Student: The target is a ribosomal-protein-alanine N-acetyltransferase from Nitrososphaerota, possibly just one domain of it.

Its sequence is: MKIVIRAFRPSDIEDVCRIEKESFKDPWPCYVFTYLHTKNPGSIKVALVNEKLVGYVVFDVEERDGKKVGHILNLAVEQGFRRMGIGRALMEAAISYVKGSGVNEVWLEVRESNTVARKFYLSIGFVEKGRINRYYHDEDAIVMYKEIE

The starting minibinder, 94 residues long, is: SILKELKKELKNAIFEVNGKEYNFDELQEYIKENPEDDGLDEAFDKIMYRGSKLAEQNVDEKEREEVIEFLESFLSIRFEGGDGDFGDFKIILR

In silico complex, binder last:
Amino acid sequence: MKIVIRAFRPSDIEDVCRIEKESFKDPWPCYVFTYLHTKNPGSIKVALVNEKLVGYVVFDVEERDGKKVGHILNLAVEQGFRRMGIGRALMEAAISYVKGSGVNEVWLEVRESNTVARKFYLSIGFVEKGRINRYYHDEDAIVMYKEIE
Amino acid sequence: SILKELKKELKNAIFEVNGKEYNFDELQEYIKENPEDDGLDEAFDKIMYRGSKLAEQNVDEKEREEVIEFLESFLSIRFEGGDGDFGDFKIILR
Repeated sequence: MKIVIRAFRPSDIEDVCRIEKESFKDPWPCYVFTYLHTKNPGSIKVALVNEKLVGYVVFDVEERDGKKVGHILNLAVEQGFRRMGIGRALMEAAISYVKGSGVNEVWLEVRESNTVARKFYLSIGFVEKGRINRYYHDEDAIVMYKEIE
Repeated sequence: SILKELKKELKNAIFEVNGKEYNFDELQEYIKENPEDDGLDEAFDKIMYRGSKLAEQNVDEKEREEVIEFLESFLSIRFEGGDGDFGDFKIILR
């Protein structure tokens, strides 16, 4: 079994949307992925196993307090393909990409209740830095941060 | 221009919203009056996909930006009732 990471293409949209709807109770509308790709073609990476699309990561470089930082906006792996290192491979690709843009820190938000995701992010070097009250309409977010060298 | 080509394609398209068919002029009016209708998702999918395909062409940056601004106008209407900034759009991680 070999994991392939590549840039998103518009033809990937059906698989990405299927995984999104299956993975989240508040999924992004499909056209959001298409729009983000159109605005910045490098902002989405996909993961394939045996030529099947099984996951994706969405990220951006943003300006915060006068400096550029990486921001992980979305991460999903198809049920049944989780715990095979796919999420780690996607995150590594996103971090490598934003590092190439001259940033040295990456941030994300995660639901307070999502202990599985929080442990995953800790395992790849993020630390918990704060909380945003009702960032999600029904729940607080935990803010996590990783310094990249 | 690529934006002119996109508008021509959209004017020749049919959009379905909640089981009813609209041409592009009718769709634009419907969006103004019903910006939060989830029935618009399929129409927005079509608009965004066609815009993305044209923006992939090897065009200058100004033409690309014009297409992006046009696409953003539909997202602004959908998410903020026609008042401007897609960046207020919340991004949710797992």

What is the site like?

Tutor: It includes a helical surface bearing the target's Tyr31, Thr34, Tyr35, Thr38 and Lys39, with Pro10 nearby. Binder helices 3 and 4 lie there, while the binder's tail reaches strands around target Leu73 and Leu108. Every structure and outcome here is computed, with nothing measured in a laboratory.

Student: How would the binder swap p.Lys90Met change the interaction?

Tutor: It likely wouldn't change its predicted strength. Lys90, in the binder's tail, only grazes target Trp28 and Tyr135. Methionine nestles against target Ile72, Leu73, Leu108, Glu109 and Tyr136, but the binder shifts and its Phe89 and Leu93 lose contacts. Gains and losses may cancel, and the start remains the running best.

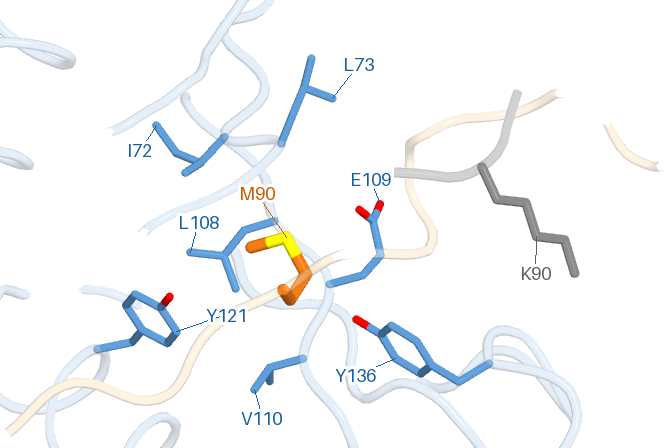
The p.Lys90Met swap, old side chain gray and new orange, with target residues including Leu73, Leu108 and Tyr136 in blue. These views use one predicted model apiece and draw its polar contacts as dashes; a bond that most other predictions lack is treated as absent in the text.

Student: Is p.Asp45Trp an upgrade over the running best?

Tutor: No, it's predicted to be a large downgrade. Asp45, on binder helix 3, hydrogen-bonds to the backbone of target Tyr31. Bulky tryptophan probably cannot reproduce that bond, though this candidate can't be placed reliably enough to read its contacts.

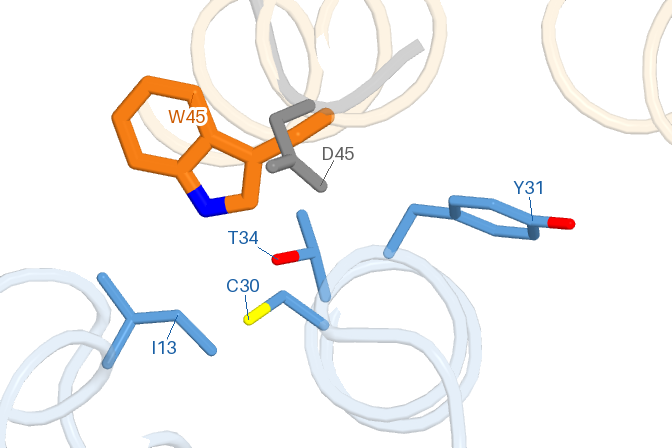
The p.Asp45Trp swap beside target Ile13, Cys30, Tyr31 and Thr34.

Student: Does p.Asp45His leave binding unchanged?

Tutor: No, predicted binding goes down. Histidine touches target Ile13 instead of bonding to the backbone, while binder Asp41 and Phe89 lose target Tyr31 and Val32, respectively. The new contact seems a poor substitute for a short, well-placed hydrogen-bond acceptor.

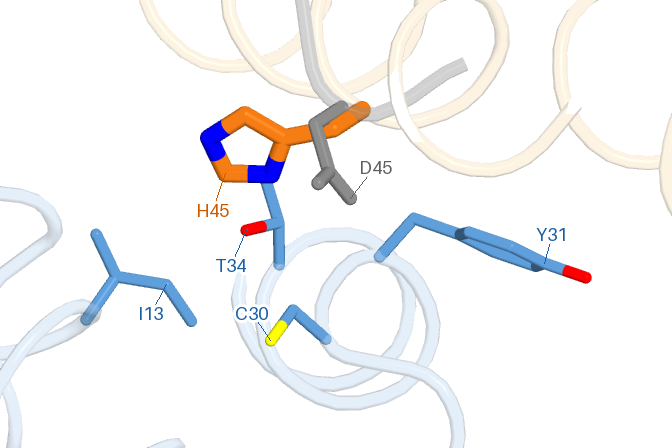
The p.Asp45His swap beside target Ile13, Cys30, Tyr31 and Thr34.

Student: In which direction does p.Leu93Tyr shift affinity?

Tutor: Neither; predicted affinity stays about level. Binder Leu93 rests on the target's strands and makes a backbone hydrogen bond to target Tyr136. Tyrosine finds no lasting partner, and the binder repositions. Losing so much at so little cost suggests that the tail is no firm anchor.

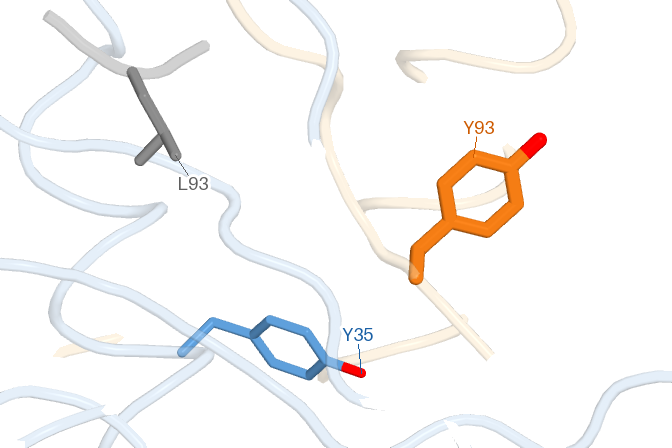
The p.Leu93Tyr swap in overlaid binders, with target Tyr35.

Student: With p.Phe44Ala and p.Phe86Met together, would the binder hold on more firmly?

Tutor: No, less firmly, by prediction. At binder position 44, alanine still touches target Tyr31, but offers less surface than phenylalanine. At 86, methionine gives up target Tyr35 and merely brushes Phe24 and Asn114. The binder moves, and its Arg64 loses a hydrogen bond to the backbone of target Thr38. Either missing ring could be responsible.

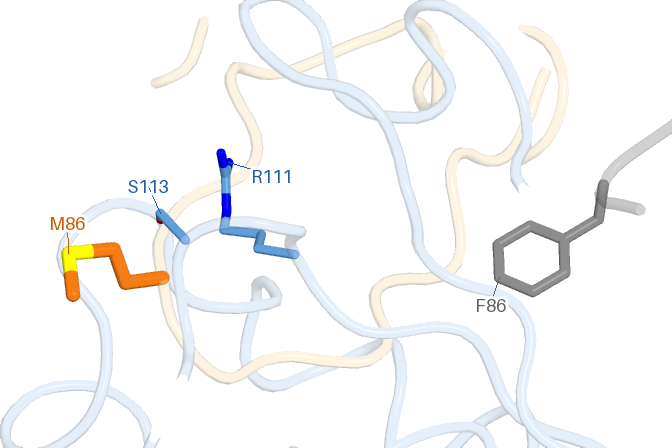
The p.Phe86Met swap in overlaid binders, with target Arg111 and Ser113.

Student: What would p.Asp45Tyr plus p.Ile91Met do to the interaction?

Tutor: They're expected to weaken it. Binder Tyr45 meets target Ile13 and Cys30 but lacks aspartate's bond. Binder Met91 loses isoleucine's contacts with target Trp28 and Leu73 and its backbone bond to Tyr135. Binder Arg64 loses its bond too. Neither swap is isolated, though the result fits the other replacements of Asp45.

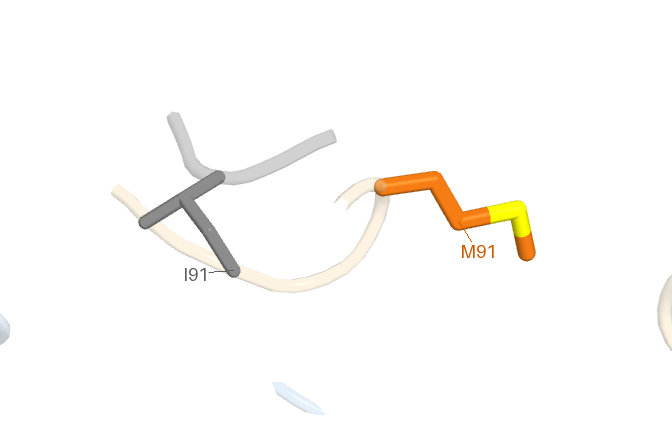
The p.Ile91Met swap in overlaid binders, with no target residue near enough to draw.

Student: Is p.Leu75Phe with p.Lys90Gly an upgrade?

Tutor: No, it's a predicted sideways move. At binder position 75, phenylalanine lies against target Tyr31 and Tyr35 just as leucine does, so either hydrophobic side chain may serve. Glycine at 90 gives up only faint contacts, and others come and go elsewhere. The start is still the running best.

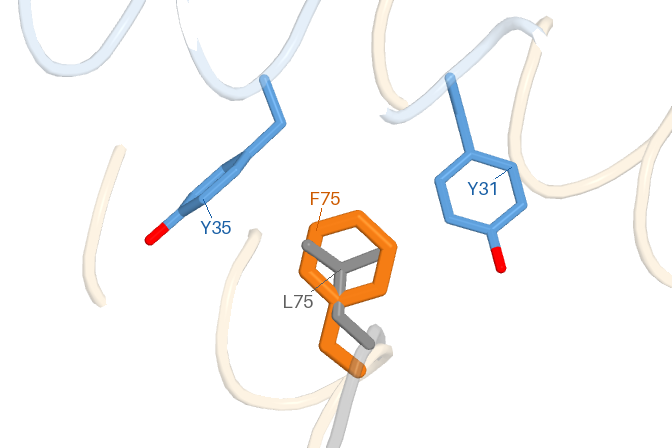
The p.Leu75Phe swap beside target Tyr31 and Tyr35.

Student: Does binding stay the same with p.Met48Phe?

Tutor: No, computed binding goes up. Met48, on binder helix 3, touches target Tyr31 and Thr34; phenylalanine keeps both and adds Tyr35. A broad, rigid ring plausibly suits the two tyrosines better than a flexible chain, even though binder Asp41 and Phe89 lose contacts. This candidate becomes the running best.

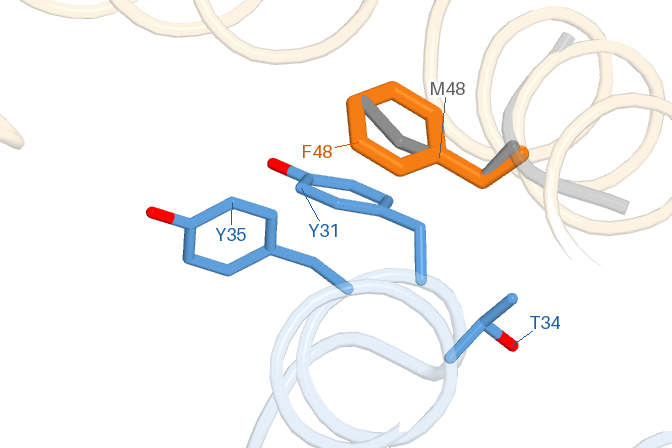
The p.Met48Phe swap beside target Tyr31, Thr34 and Tyr35.

Student: Which way does affinity move on adding p.Phe44Met and p.Ile68Val?

Tutor: Upward, the prediction says. Binder position 44 still meets target Tyr31, and 68 still meets target Thr38 and Lys39, so the contacts don't explain the gain. A flexible methionine or a smaller valine might fit more comfortably, but neither can take the credit alone. Both join Phe48 in the running best.

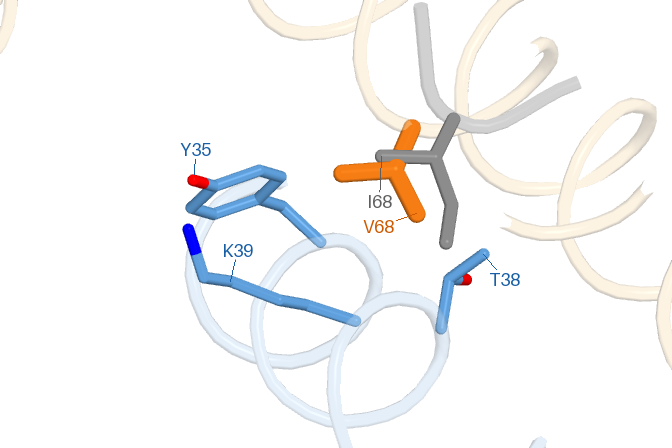
The p.Ile68Val swap beside target Tyr35, Thr38 and Lys39.

Student: Would a candidate carrying p.Leu75Gln grip more firmly?

Tutor: No, its modelled grip is weaker. Leu75, on binder helix 4, sits against target Tyr31 and Tyr35, whereas glutamine makes no consistent contact and the binder shifts. Since leucine and phenylalanine both engage those rings, a polar amide is probably ill suited here.

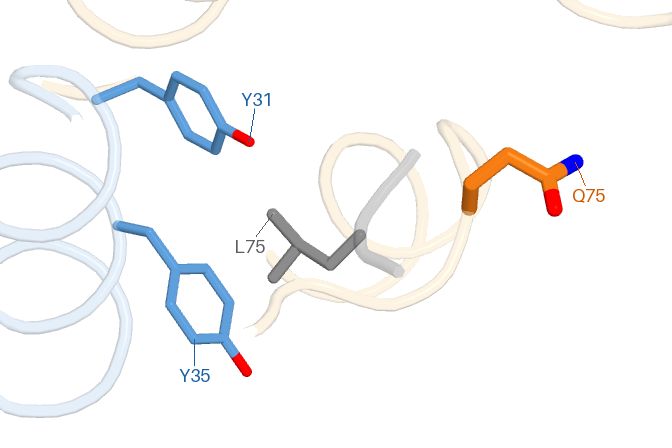
The p.Leu75Gln swap with target Tyr31 and Tyr35.

Student: How would p.Val68Met affect the interaction?

Tutor: It's predicted to weaken it greatly. Binder Val68 touches target Thr38 and Lys39; methionine keeps Lys39 but trades Thr38 for Tyr35. Valine and isoleucine both branch close to the backbone, which may suit this spot, while the longer methionine might crowd the side chains around that tyrosine.

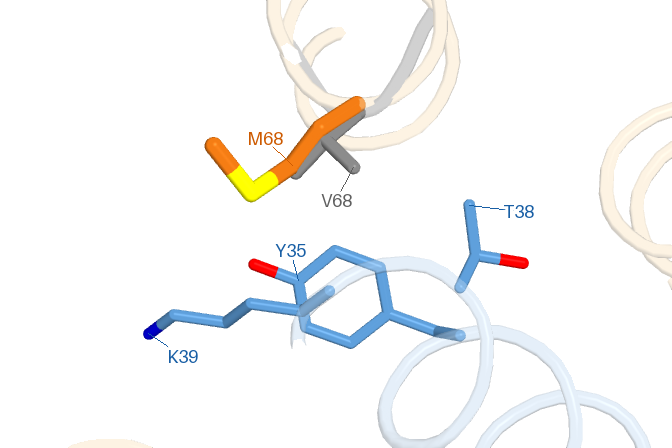
The p.Val68Met swap beside target Tyr35, Thr38 and Lys39.

Student: Does p.Gly82Pro improve on the running best?

Tutor: No, it's computed to be about equal, and isn't kept. Gly82, in a binder loop, has no regular partner, and proline only skims target Arg111 and Tyr136. Stiffening such a peripheral position apparently matters little.

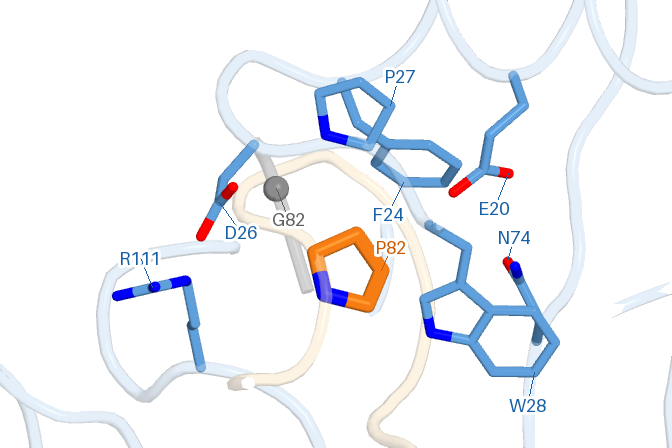
The p.Gly82Pro swap with target residues including Phe24, Trp28 and Arg111.

Student: Do p.Lys90Gly and p.Ile91Phe together leave binding unchanged?

Tutor: Yes, predicted binding is essentially unchanged. Binder position 90 loses a glancing touch on target Tyr135, while 91 leaves target Trp28 and just reaches Val32 as the binder resettles. The tail again appears tolerant, and neither swap is carried forward.

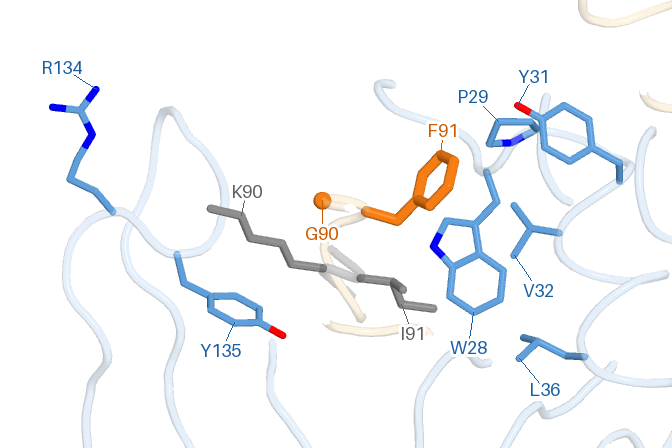
The p.Ile91Phe and p.Lys90Gly swaps with target residues including Trp28, Val32 and Tyr135.

Student: Does p.Asp83Pro push affinity up or down?

Tutor: Neither way, as modelled. The binder's placement changes, but neither aspartate nor proline at this loop position keeps in contact with the target, which may be why removing the charge has little effect. The running best stands.

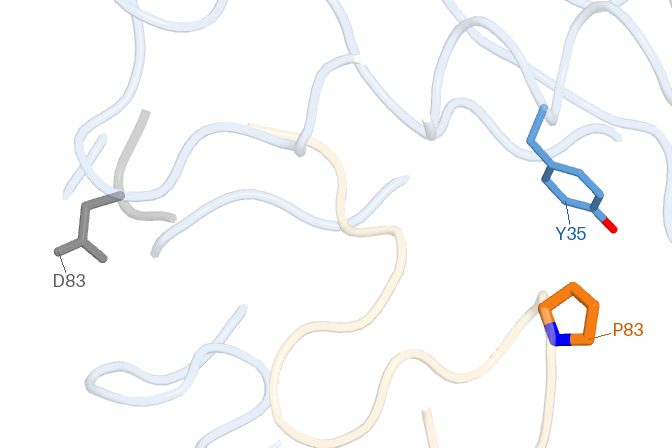
The p.Asp83Pro swap in overlaid binders, with target Tyr35.

Student: With p.Leu71Met, would the binder hold the target more firmly?

Tutor: Yes, a firmer hold is predicted. Leu71, on binder helix 4, touches target Thr38. Methionine keeps that contact and adds target Tyr35 as the binder adjusts, perhaps because its longer, unbranched chain can reach the ring. This candidate becomes the running best.

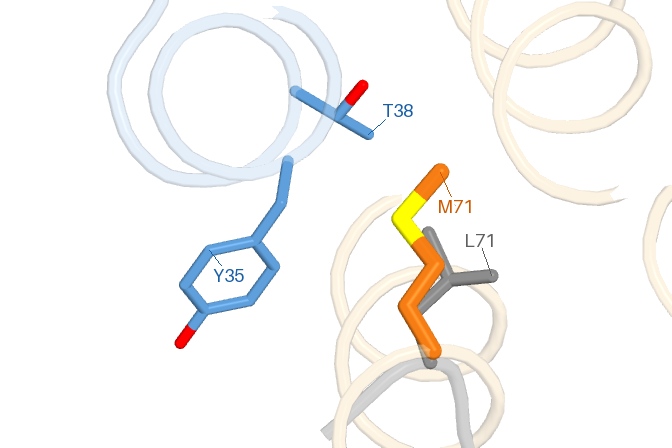
The p.Leu71Met swap beside target Tyr35 and Thr38.

Student: Which design is best overall?

Tutor: That one, which combines p.Phe44Met, p.Met48Phe, p.Ile68Val and p.Leu71Met. It is predicted to be far better than the start, and its interface is modelled with confidence.

Its sequence is: SILKELKKELKNAIFEVNGKEYNFDELQEYIKENPEDDGLDEAMDKIFYRGSKLAEQNVDEKEREEVVEFMESFLSIRFEGGDGDFGDFKIILR

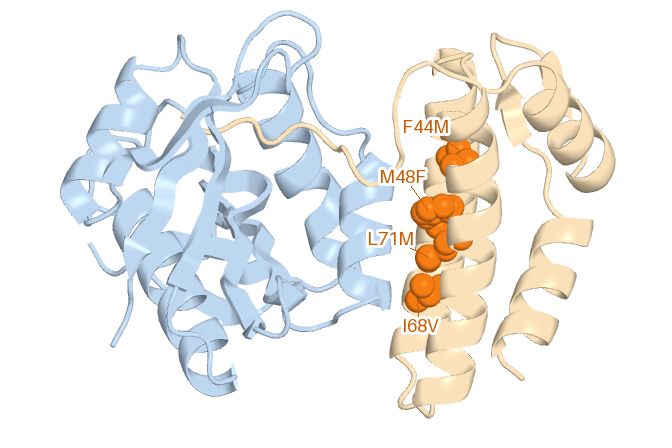
The whole final complex, target pale blue and binder pale orange, with side chains that differ from the start as orange spheres.

Student: So what does this target want from a binder?

Tutor: The predictions favor hydrophobic cover for target Tyr31 and Tyr35. On the binder, that means an aromatic ring at 48, methionine at 71, and leucine or phenylalanine at 75. Met44 and compact Val68 are favored as a pair, and Phe86 also rests against target Tyr35.

Polar contacts surround that patch. Binder Asp45 and Arg64 hydrogen-bond to the backbones of target Tyr31 and Thr38, respectively. Binder Arg78 bonds to target Tyr31, and binder Glu72 bonds to target Tyr35 while forming a salt bridge with Lys39. Of these binder residues, only Asp45 is probed directly.

The predictions argue against bulky rings at binder position 45, glutamine at 75, methionine at 68, and Ala44 combined with Met86. Swaps at 82, 83, 90, 91 and 93 bring no predicted gain, so the two helices appear to carry the interface.